Designing a nanobody against a Phreatobacter DUF6894 protein

The surface this nanobody covers is made of a helix, neighbouring strands and a loop, with nonpolar side chains lying among several glutamates. It belongs to a DUF6894 domain-containing protein from Phreatobacter, and the sequence shown may be just one domain.

Target: MASYLFDLDEDGSSLPAEQSLDFPTSQAACSEAVRALSEMMAETLLSNGHSRYLCITVRNGVGAAIFRASLKYDAQTLCSGTRPEPE

Starting nanobody: QVQLQESGGGLVQAGGSLRLSCAGSGRTSFIKVMAWFRQAPGKEREFVSSIRLATGETVYRDSVKGRFTIARDNAANAVYLQMNSLKPEDTAVYYCAAETYFTNEYYWGQGTQVTVSS

Predicted structure:
């Protein structure tokens, strides 16, 4: 078991780790970060839907960053208004 | 930061029903689990039910299983606790709680009183 820290970033708003969590390996900690990222993104898109950036940084017990994962969703309506109509 | 607001508590006769609601506000996108706890006077706060928002998986305390149902409102990071076949031993202050990802602690609501008269 080793301790890991998980820093969260939502749309540029930083949420540094408040506490460490224990995992048997660094691979387990990083896998949990990826799973959490996908779950949070899915819930966020169902609620708000248009644009979202989520990032998780995993740090080891001495505070060194060992892994970072992020998801960015960015939706644009491509109706008329940015292109001229055909001749 | 997550803020939680409970509602729906009150006085009801044994055998009756109540529905509690909990609405979350603030950084609700980080909520992993929403849960209900209760505390009767002179007793420790005890777990009642929880739901993992991403999967819908639910857990119930054995003494409420089959009588209480936790469910979520998909649009609002809100949950309900439907309490049926209420007993005097269910009398307590009911607290909504939220667990965010990567934390060992709950965010707590203020509590709502449920009183079941015999």
């Amino acid at each position: 078991m080793a301790s890991y820290l998980f820093d969260l970033d939502e749309d540029g708003s930083s949420l540094p780790a408040e506490q460490s969590l224990d995992f048997p390996t660094s691979q387990a900690a990083c896998s949990e970060a990826v799973r959490a990222l996908s779950e949070m993104m899915a819930e966020t898109l169902l609620s708000n839907g248009h644009s979202r950036y989520l990032c998780i940084t995993v740090r080891n017990g001495v505070g060194a960053a060992i892994f970072r994962a992020s998801l960015k969703y960015d939706a644009q309506t491509l109706c008329s208004g940015t292109r001229p109509e055909p001749e | 930061q997550v803020q939680l607001q409970e509602s729906g508590g009150g006085l009801v006769q044994a055998g009756g029903s109540l529905r509690l609601s909990c609405a979350g506000s603030g950084r609700t996108s980080f909520i992993k689990v929403m849960a209900w706890f209760r505390q009767a006077p002179g007793k420790e706060r005890e777990f009642v039910s929880s739901i993992r928002l991403a999967t819908g998986e639910t857990v119930y305390r054995d003494s409420v299983k089959g009588r209480f149902t936790i469910a979520r409102d998909n649009a609002a990071n809100a949950v309900y606790l439907q309490m049926n076949s209420l007993k005097p031993e269910d009398t307590a202050v009911y607290y909504c709680a939220a667990e965010t990802y990567f934390t060992n602690e709950y965010y707590w609501g203020q509590g709502t009183q449920v009183t079941v008269s015999s």

Residues are numbered sequentially along each chain, without an antibody numbering scheme. All structures are computed, and every change in binding reflects a model's assessment of the interface rather than a measurement.

At the start, the binder's CDR1 loop lies along target Leu8, Glu10 and Leu15, CDR2 faces the helix at Glu39, and CDR3 spans helix, strands and loop. Each variant makes its swaps in the binder and is compared with the current lead, initially this starting design.

1. Ser29Ile with Phe102Met is likely a setback. Ile29 trades serine's hydrogen bond to target Glu10 for packing on Glu10 and Met40. Phe102 rests against target Phe6, Leu8, Leu21, Glu32, Ala33, Ala36 and Ile56, whereas Met102 keeps only Phe6 and Ile56. A thin, flexible chain probably fills this largely nonpolar pocket less well than a ring, though either swap could contribute.

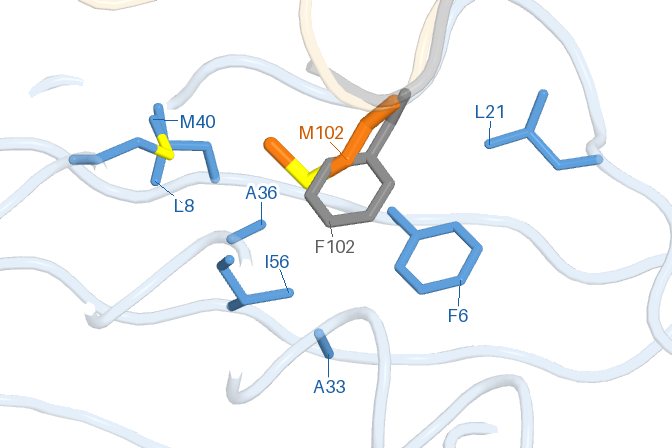
Phe102Met, with the old side chain in gray, the new one in orange and target residues, including Phe6 and Ile56, in blue. Each close-up shows one of several predicted models, with close polar atoms joined by dashes; some don't hold up in repeat predictions, and the text doesn't count them.

2. With Tyr101Leu, Thr103Ala and Asn104Ser present, the binder's hold on the target is predicted to loosen sharply. The model cannot place the variant reliably. In the current lead, Tyr101 lies on target Ala36, Glu39 and Met40 and hydrogen-bonds to Glu39, Asn104 bonds to Gln19, and Thr103 makes only glancing contact. Leucine's lack of a ring and hydroxyl is a plausible cause.

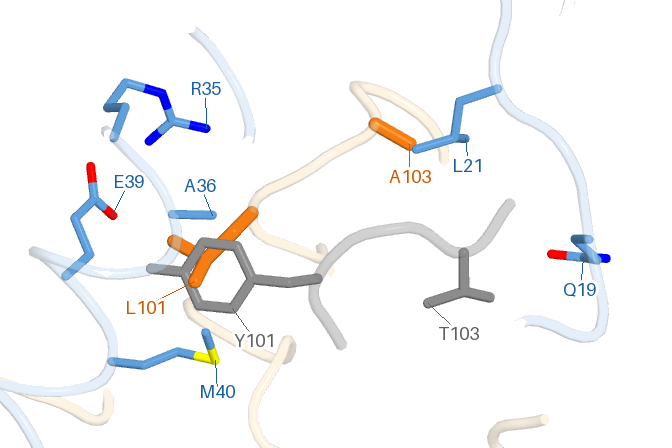
Tyr101Leu and Thr103Ala near target Gln19, Leu21, Glu39 and Met40.

3. Note on Arg27Leu, Tyr101Ala and Asn104Tyr: predicted binding goes far down. No dependable pose emerges. The swaps remove the arginine that bonds to target Ser13, the ring covering the helix and the amide that bonds to Gln19, so the blame cannot be divided.

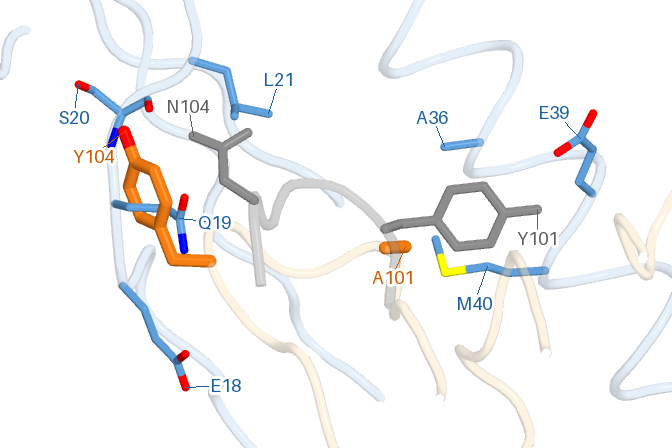
Tyr101Ala and Asn104Tyr laid onto the earlier pose, near target Gln19, Glu39 and Met40.

4. Arg52Tyr with Phe102Tyr is likely a major setback. The docking becomes uncertain. Binder Arg52 had formed a salt bridge with target Glu39, while sitting close to the like charge of Arg35. Tyrosine gives up that bridge at 52, and at 102 adds a hydroxyl that may be costly to bury among nonpolar residues.

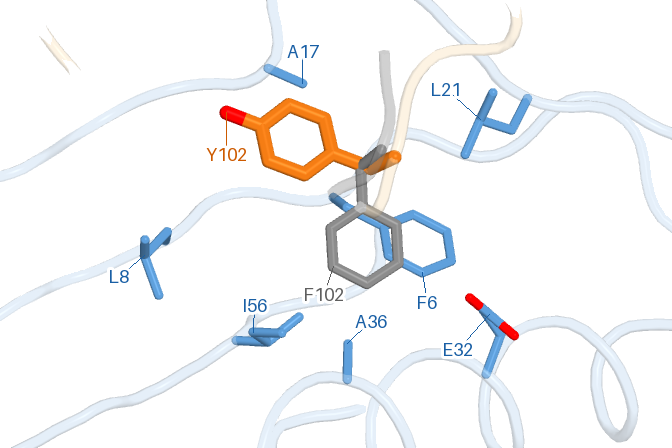
Phe102Tyr among target Phe6, Leu8, Leu21 and Ile56.

5. Provided Arg27Ala, Arg52Lys and Tyr101Pro are present, the binder's hold is expected to loosen. Ala27 still meets target Ser13 and Leu15 but loses the hydrogen bond, Lys52 finds no lasting partner, and Pro101 only skims the site tyrosine covered. The binder shifts, and new contacts from its Gln1, Val2 and Thr28 apparently fail to compensate.

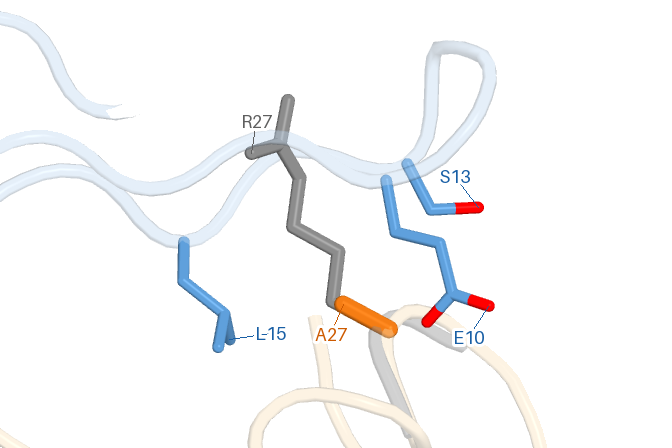
Arg27Ala near target Glu10, Ser13 and Leu15, with the old binder laid onto the new pose.

6. Note on Arg52Lys, Leu53Arg and Asn104Arg: computed binding stays about level. The bridge to target Glu39 disappears, while binder Arg53 and Asn74 engage target Glu43. Arg104 keeps the backbone hydrogen bond to target Gln19, bonds to the backbone of Ser20 and leans on Leu21. The lost bridge seems dispensable, or at least replaceable.

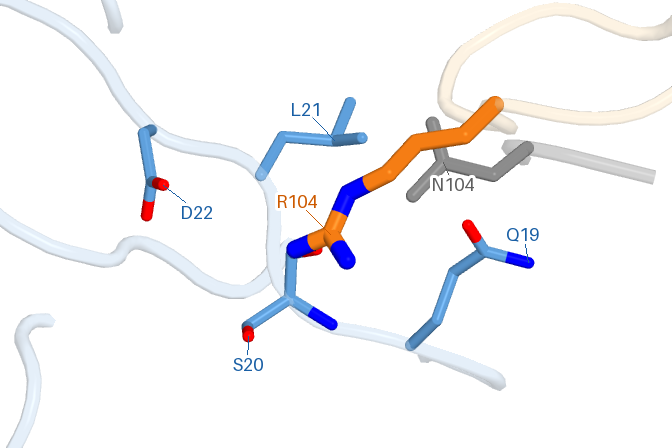
Asn104Arg beside target Gln19, Ser20 and Leu21.

7. Ser29Asn, Tyr101Gly and Phe102Val together are likely a severe setback. No credible complex is found. Besides replacing the serine that bonds to target Glu10, this variant removes both adjacent CDR3 rings, and glycine and valine are presumably too small to cover the helix and fill the pocket.

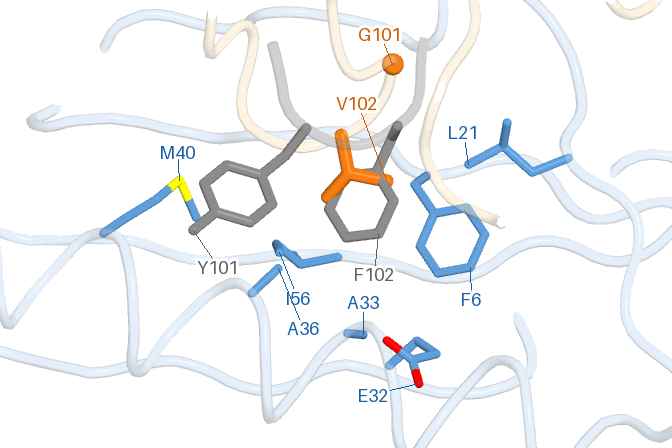
Phe102Val and Tyr101Gly near target Phe6, Ala36, Met40 and Ile56.

8. With Ser29Tyr and Asn104Ile in place, the binder's hold is predicted to stay much the same. Tyr29 preserves the hydrogen bond to target Glu10 and adds packing on Glu10 and Met40. Binder Arg27 gives up its bond to target Ser13 for a salt bridge with Glu10. Ile104 retains only the backbone bond to target Gln19, suggesting that asparagine's side chain is not essential.

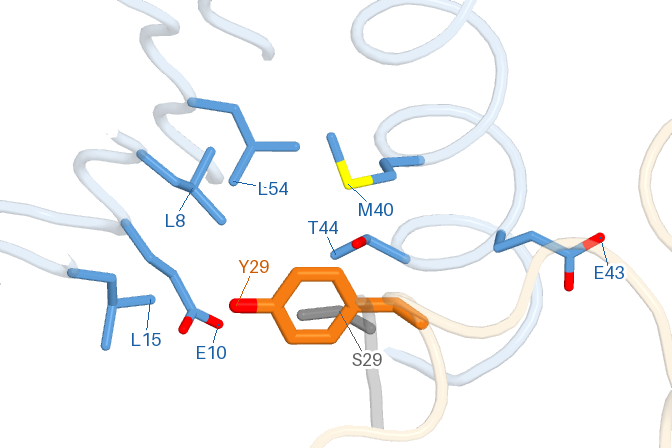
Ser29Tyr near target Leu8, Glu10 and Met40.

9. Note on Phe102Met and Asn104Tyr: predicted binding goes down. Met102 now packs against target Phe6 alone, and Tyr104 lies on Gln19 and Leu21 without asparagine's hydrogen bonds. As in variant 1, methionine seems to underfill the pocket, although it again has company.

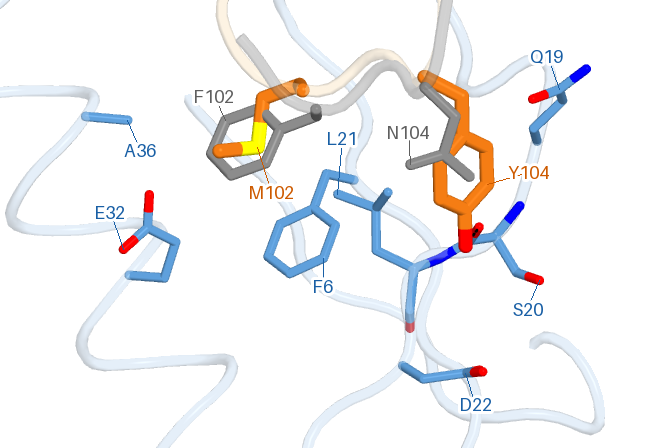
Phe102Met and Asn104Tyr near target Phe6, Gln19 and Leu21.

10. Ser29Val with Arg52His is likely an improvement. Val29 exchanges the hydrogen bond to target Glu10 for packing on Leu8 and Glu10. His52 hydrogen-bonds to target Glu39 in place of the salt bridge, perhaps easing repulsion from Arg35. Meanwhile binder Arg27 trades its bond to target Ser13 for one to the Pro16 backbone and a salt bridge with Glu18. Neither swap can claim the gain alone, and both carry forward in the new current lead.

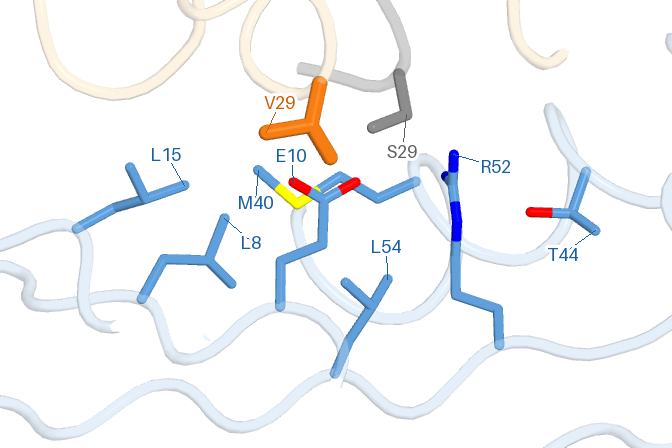
Ser29Val near target Leu8, Glu10 and Leu15.

11. Provided Ala54Leu, Thr103Arg and Asn104Glu are present, the binder's hold is expected to remain roughly unchanged. Leu54 extends alanine's contact with target Glu39 to Ala42 and Glu43. Glu104 makes a backbone bond to target Gln19 and packs on Leu21, both of which asparagine now only brushes. Arg103 leaves threonine's place on target Gln19 to pair with Glu18, but binder Arg27 moves from Glu18 to Glu10, so gains and losses may cancel. None of these swaps is kept.

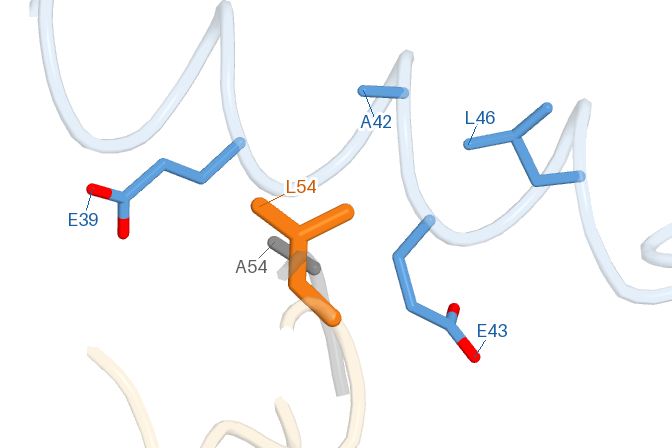
Ala54Leu near target Glu39, Ala42 and Glu43.

12. Note on Asn104Glu, Glu105Asp and Tyr106Asp: predicted binding goes up. Glu104 again makes the backbone bond to target Gln19 and packs on Leu21, this time with Arg27 keeping its partners. Binder framework Arg72 gains a hydrogen bond to the backbone of target Glu43. Asp105 merely grazes target Gln19 and position 106 has no stable contact before or after, so contacts do not explain any role for these two. All three swaps enter the current lead.

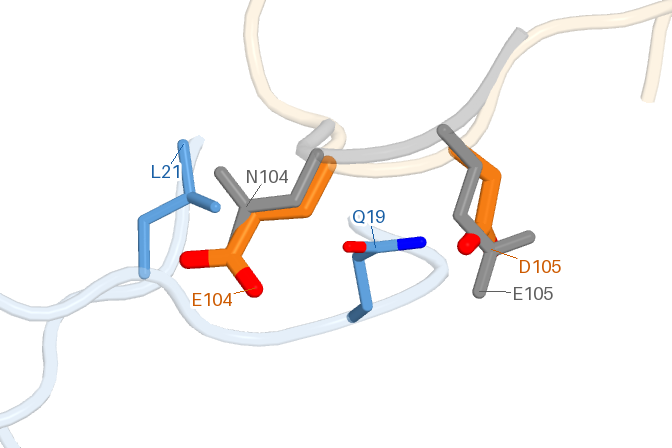
Asn104Glu and Glu105Asp beside target Gln19 and Leu21.

13. Ala54Leu with Thr103Arg is likely a large setback. The binder shifts: Leu54 leaves target Glu39 and makes little contact elsewhere, while Arg103 forms a salt bridge with Glu32 but lies against positively charged Arg35. Binder Gln1 loses its backbone bond to target Glu18, and binder Arg27 lets go of Leu15 and Pro16. The same pair was tolerated in variant 11, so its effect appears to depend on the surrounding sequence.

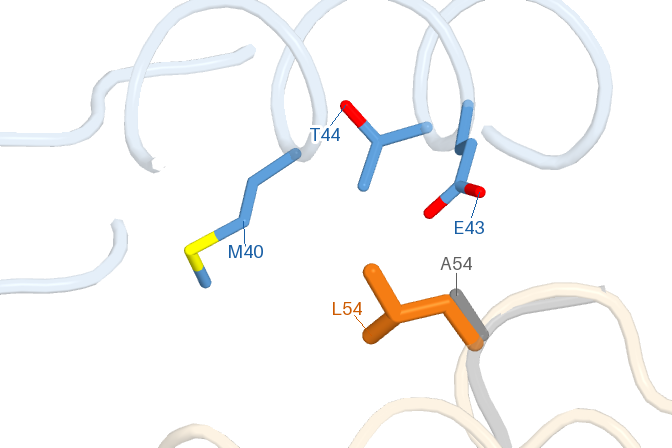
Ala54Leu near target Met40, Glu43 and Thr44, with the old binder laid onto the new pose.

14. With Ala54Leu, Glu99Asp and Thr103Arg present, the binder's hold is predicted to loosen greatly. Leu54 and Arg103 make the contacts seen in variant 11, and neither residue at 99 engages the target. Binder Val29 loses target Leu8, and binder Arg72 exchanges its bond to the Glu43 backbone for a salt bridge. These modest changes do not explain so large a fall.

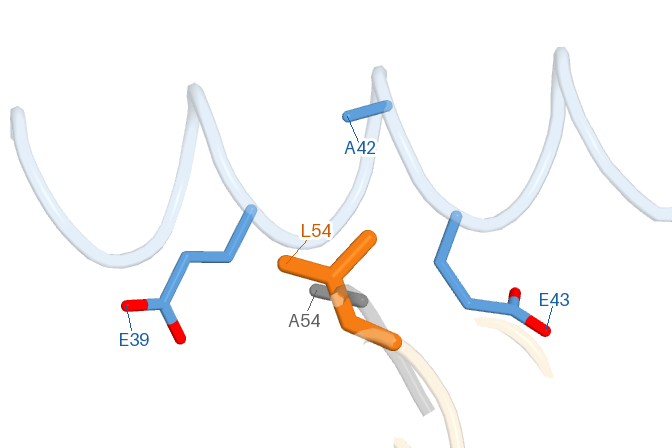
Ala54Leu beside target Glu39, Ala42 and Glu43.

15. Note on Arg27Phe and Val29Ile: computed binding drops steeply. Arginine packs on target Leu15, bonds to the Pro16 backbone and pairs with Glu18. Phenylalanine, uncharged and unable to donate a side-chain hydrogen bond, keeps none of this. Ile29 also loses valine's packing, only just reaching target Leu8. Together the swaps appear to weaken CDR1's grip.

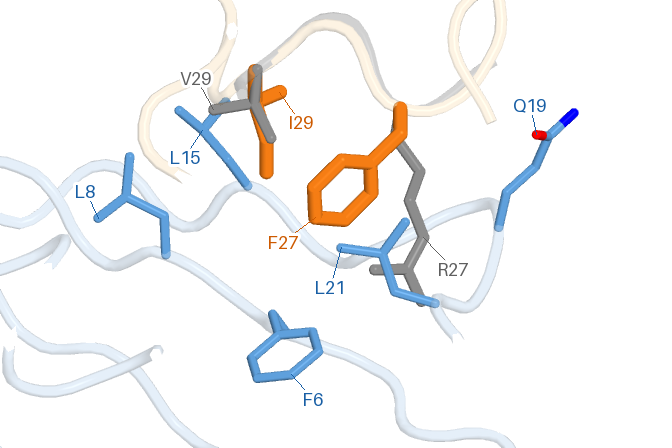
Val29Ile and Arg27Phe near target Leu8, Leu15 and Gln19, with the old binder laid onto the new pose.

16. His52Arg, Ala54Leu and Thr103Arg together are likely a major setback. The binder shifts much as in variant 13. Its Arg52 pairs with target Glu43, whereas histidine lightly touched Glu39. Leu54 moves to target Met40 and Thr44, and Arg103 again sits by Glu32 and Arg35. The new salt bridges apparently cannot make up for the displaced contacts of binder Gln1 and Arg27.

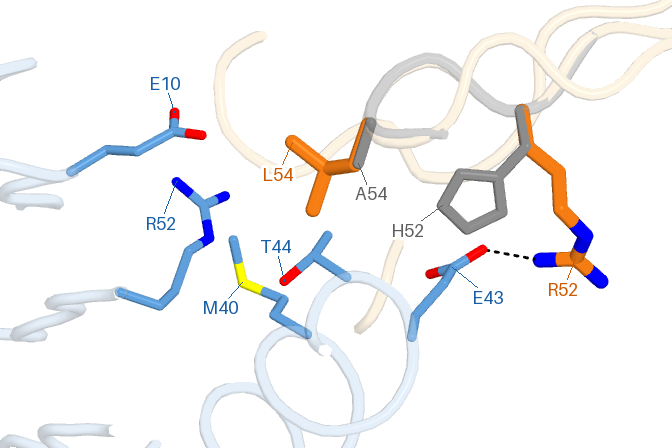
Ala54Leu and His52Arg near target Met40, Glu43 and Thr44, with the old binder laid onto the new pose.

17. Provided Tyr101His and Phe102Tyr are present, the binder's hold is expected to weaken drastically. The model settles on no reliable arrangement. Both positions remain aromatic, but histidine may be too short to reproduce tyrosine's packing and bond to target Glu39, and the hydroxyl at 102 may again suit the pocket poorly.

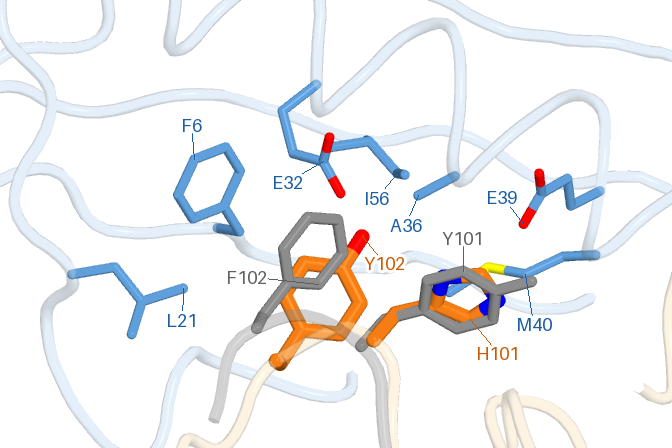
Tyr101His and Phe102Tyr laid onto the earlier pose, near target Phe6, Glu39, Met40 and Ile56.

18. Note on Arg27Asn and Tyr101Lys: predicted binding falls heavily. The pose is left unresolved. Asparagine lacks the charge for arginine's bridge to target Glu18. Lysine could in principle pair with target Glu39, but offers no flat ring to lay over Ala36 and Met40.

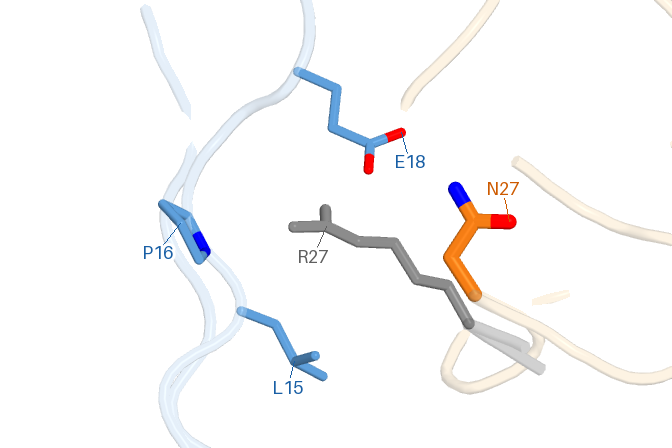
Arg27Asn laid onto the earlier pose, near target Leu15, Pro16 and Glu18.

The best design overall is variant 12, carrying Ser29Val, Arg52His, Asn104Glu, Glu105Asp and Tyr106Asp. It is predicted to bind far better than the starting nanobody, and its interface is modelled with confidence.

Final nanobody: QVQLQESGGGLVQAGGSLRLSCAGSGRTVFIKVMAWFRQAPGKEREFVSSIHLATGETVYRDSVKGRFTIARDNAANAVYLQMNSLKPEDTAVYYCAAETYFTEDDYWGQGTQVTVSS

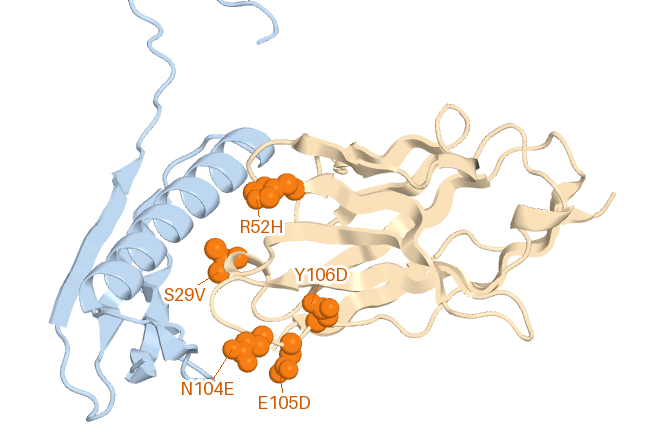
The final complex, with the target pale blue, the binder pale orange and side chains that differ from the start as orange spheres.

For this target, the predictions favor two aromatic anchors in CDR3: phenylalanine at 102 in the pocket of target Phe6, Leu21, Ala33, Ala36 and Ile56, and tyrosine at 101, covering the helix and bonding to Glu39. Every variant replacing either fares worse, although always alongside other swaps.

In CDR1, they favor arginine at 27 to reach target Pro16 and Glu18, a compact valine at 29 against Leu8 and Glu10, and the untested Phe30 on Leu8, Leu15 and Met40. Binder position 104 accepts varied side chains when its backbone bonds to target Gln19, with glutamate in the best design. Histidine at 52 and aspartates at 105 and 106 accompany the gains despite little final contact, while framework Gln1 and Arg72 add bonds to target Glu18 and Glu43.

The predictions argue against shrinking either aromatic anchor, adding a hydroxyl at 102, removing Arg27, or enlarging Ala54 and Thr103 together. Despite the target's many glutamates, they favor preserving this fit over adding arginines for extra salt bridges.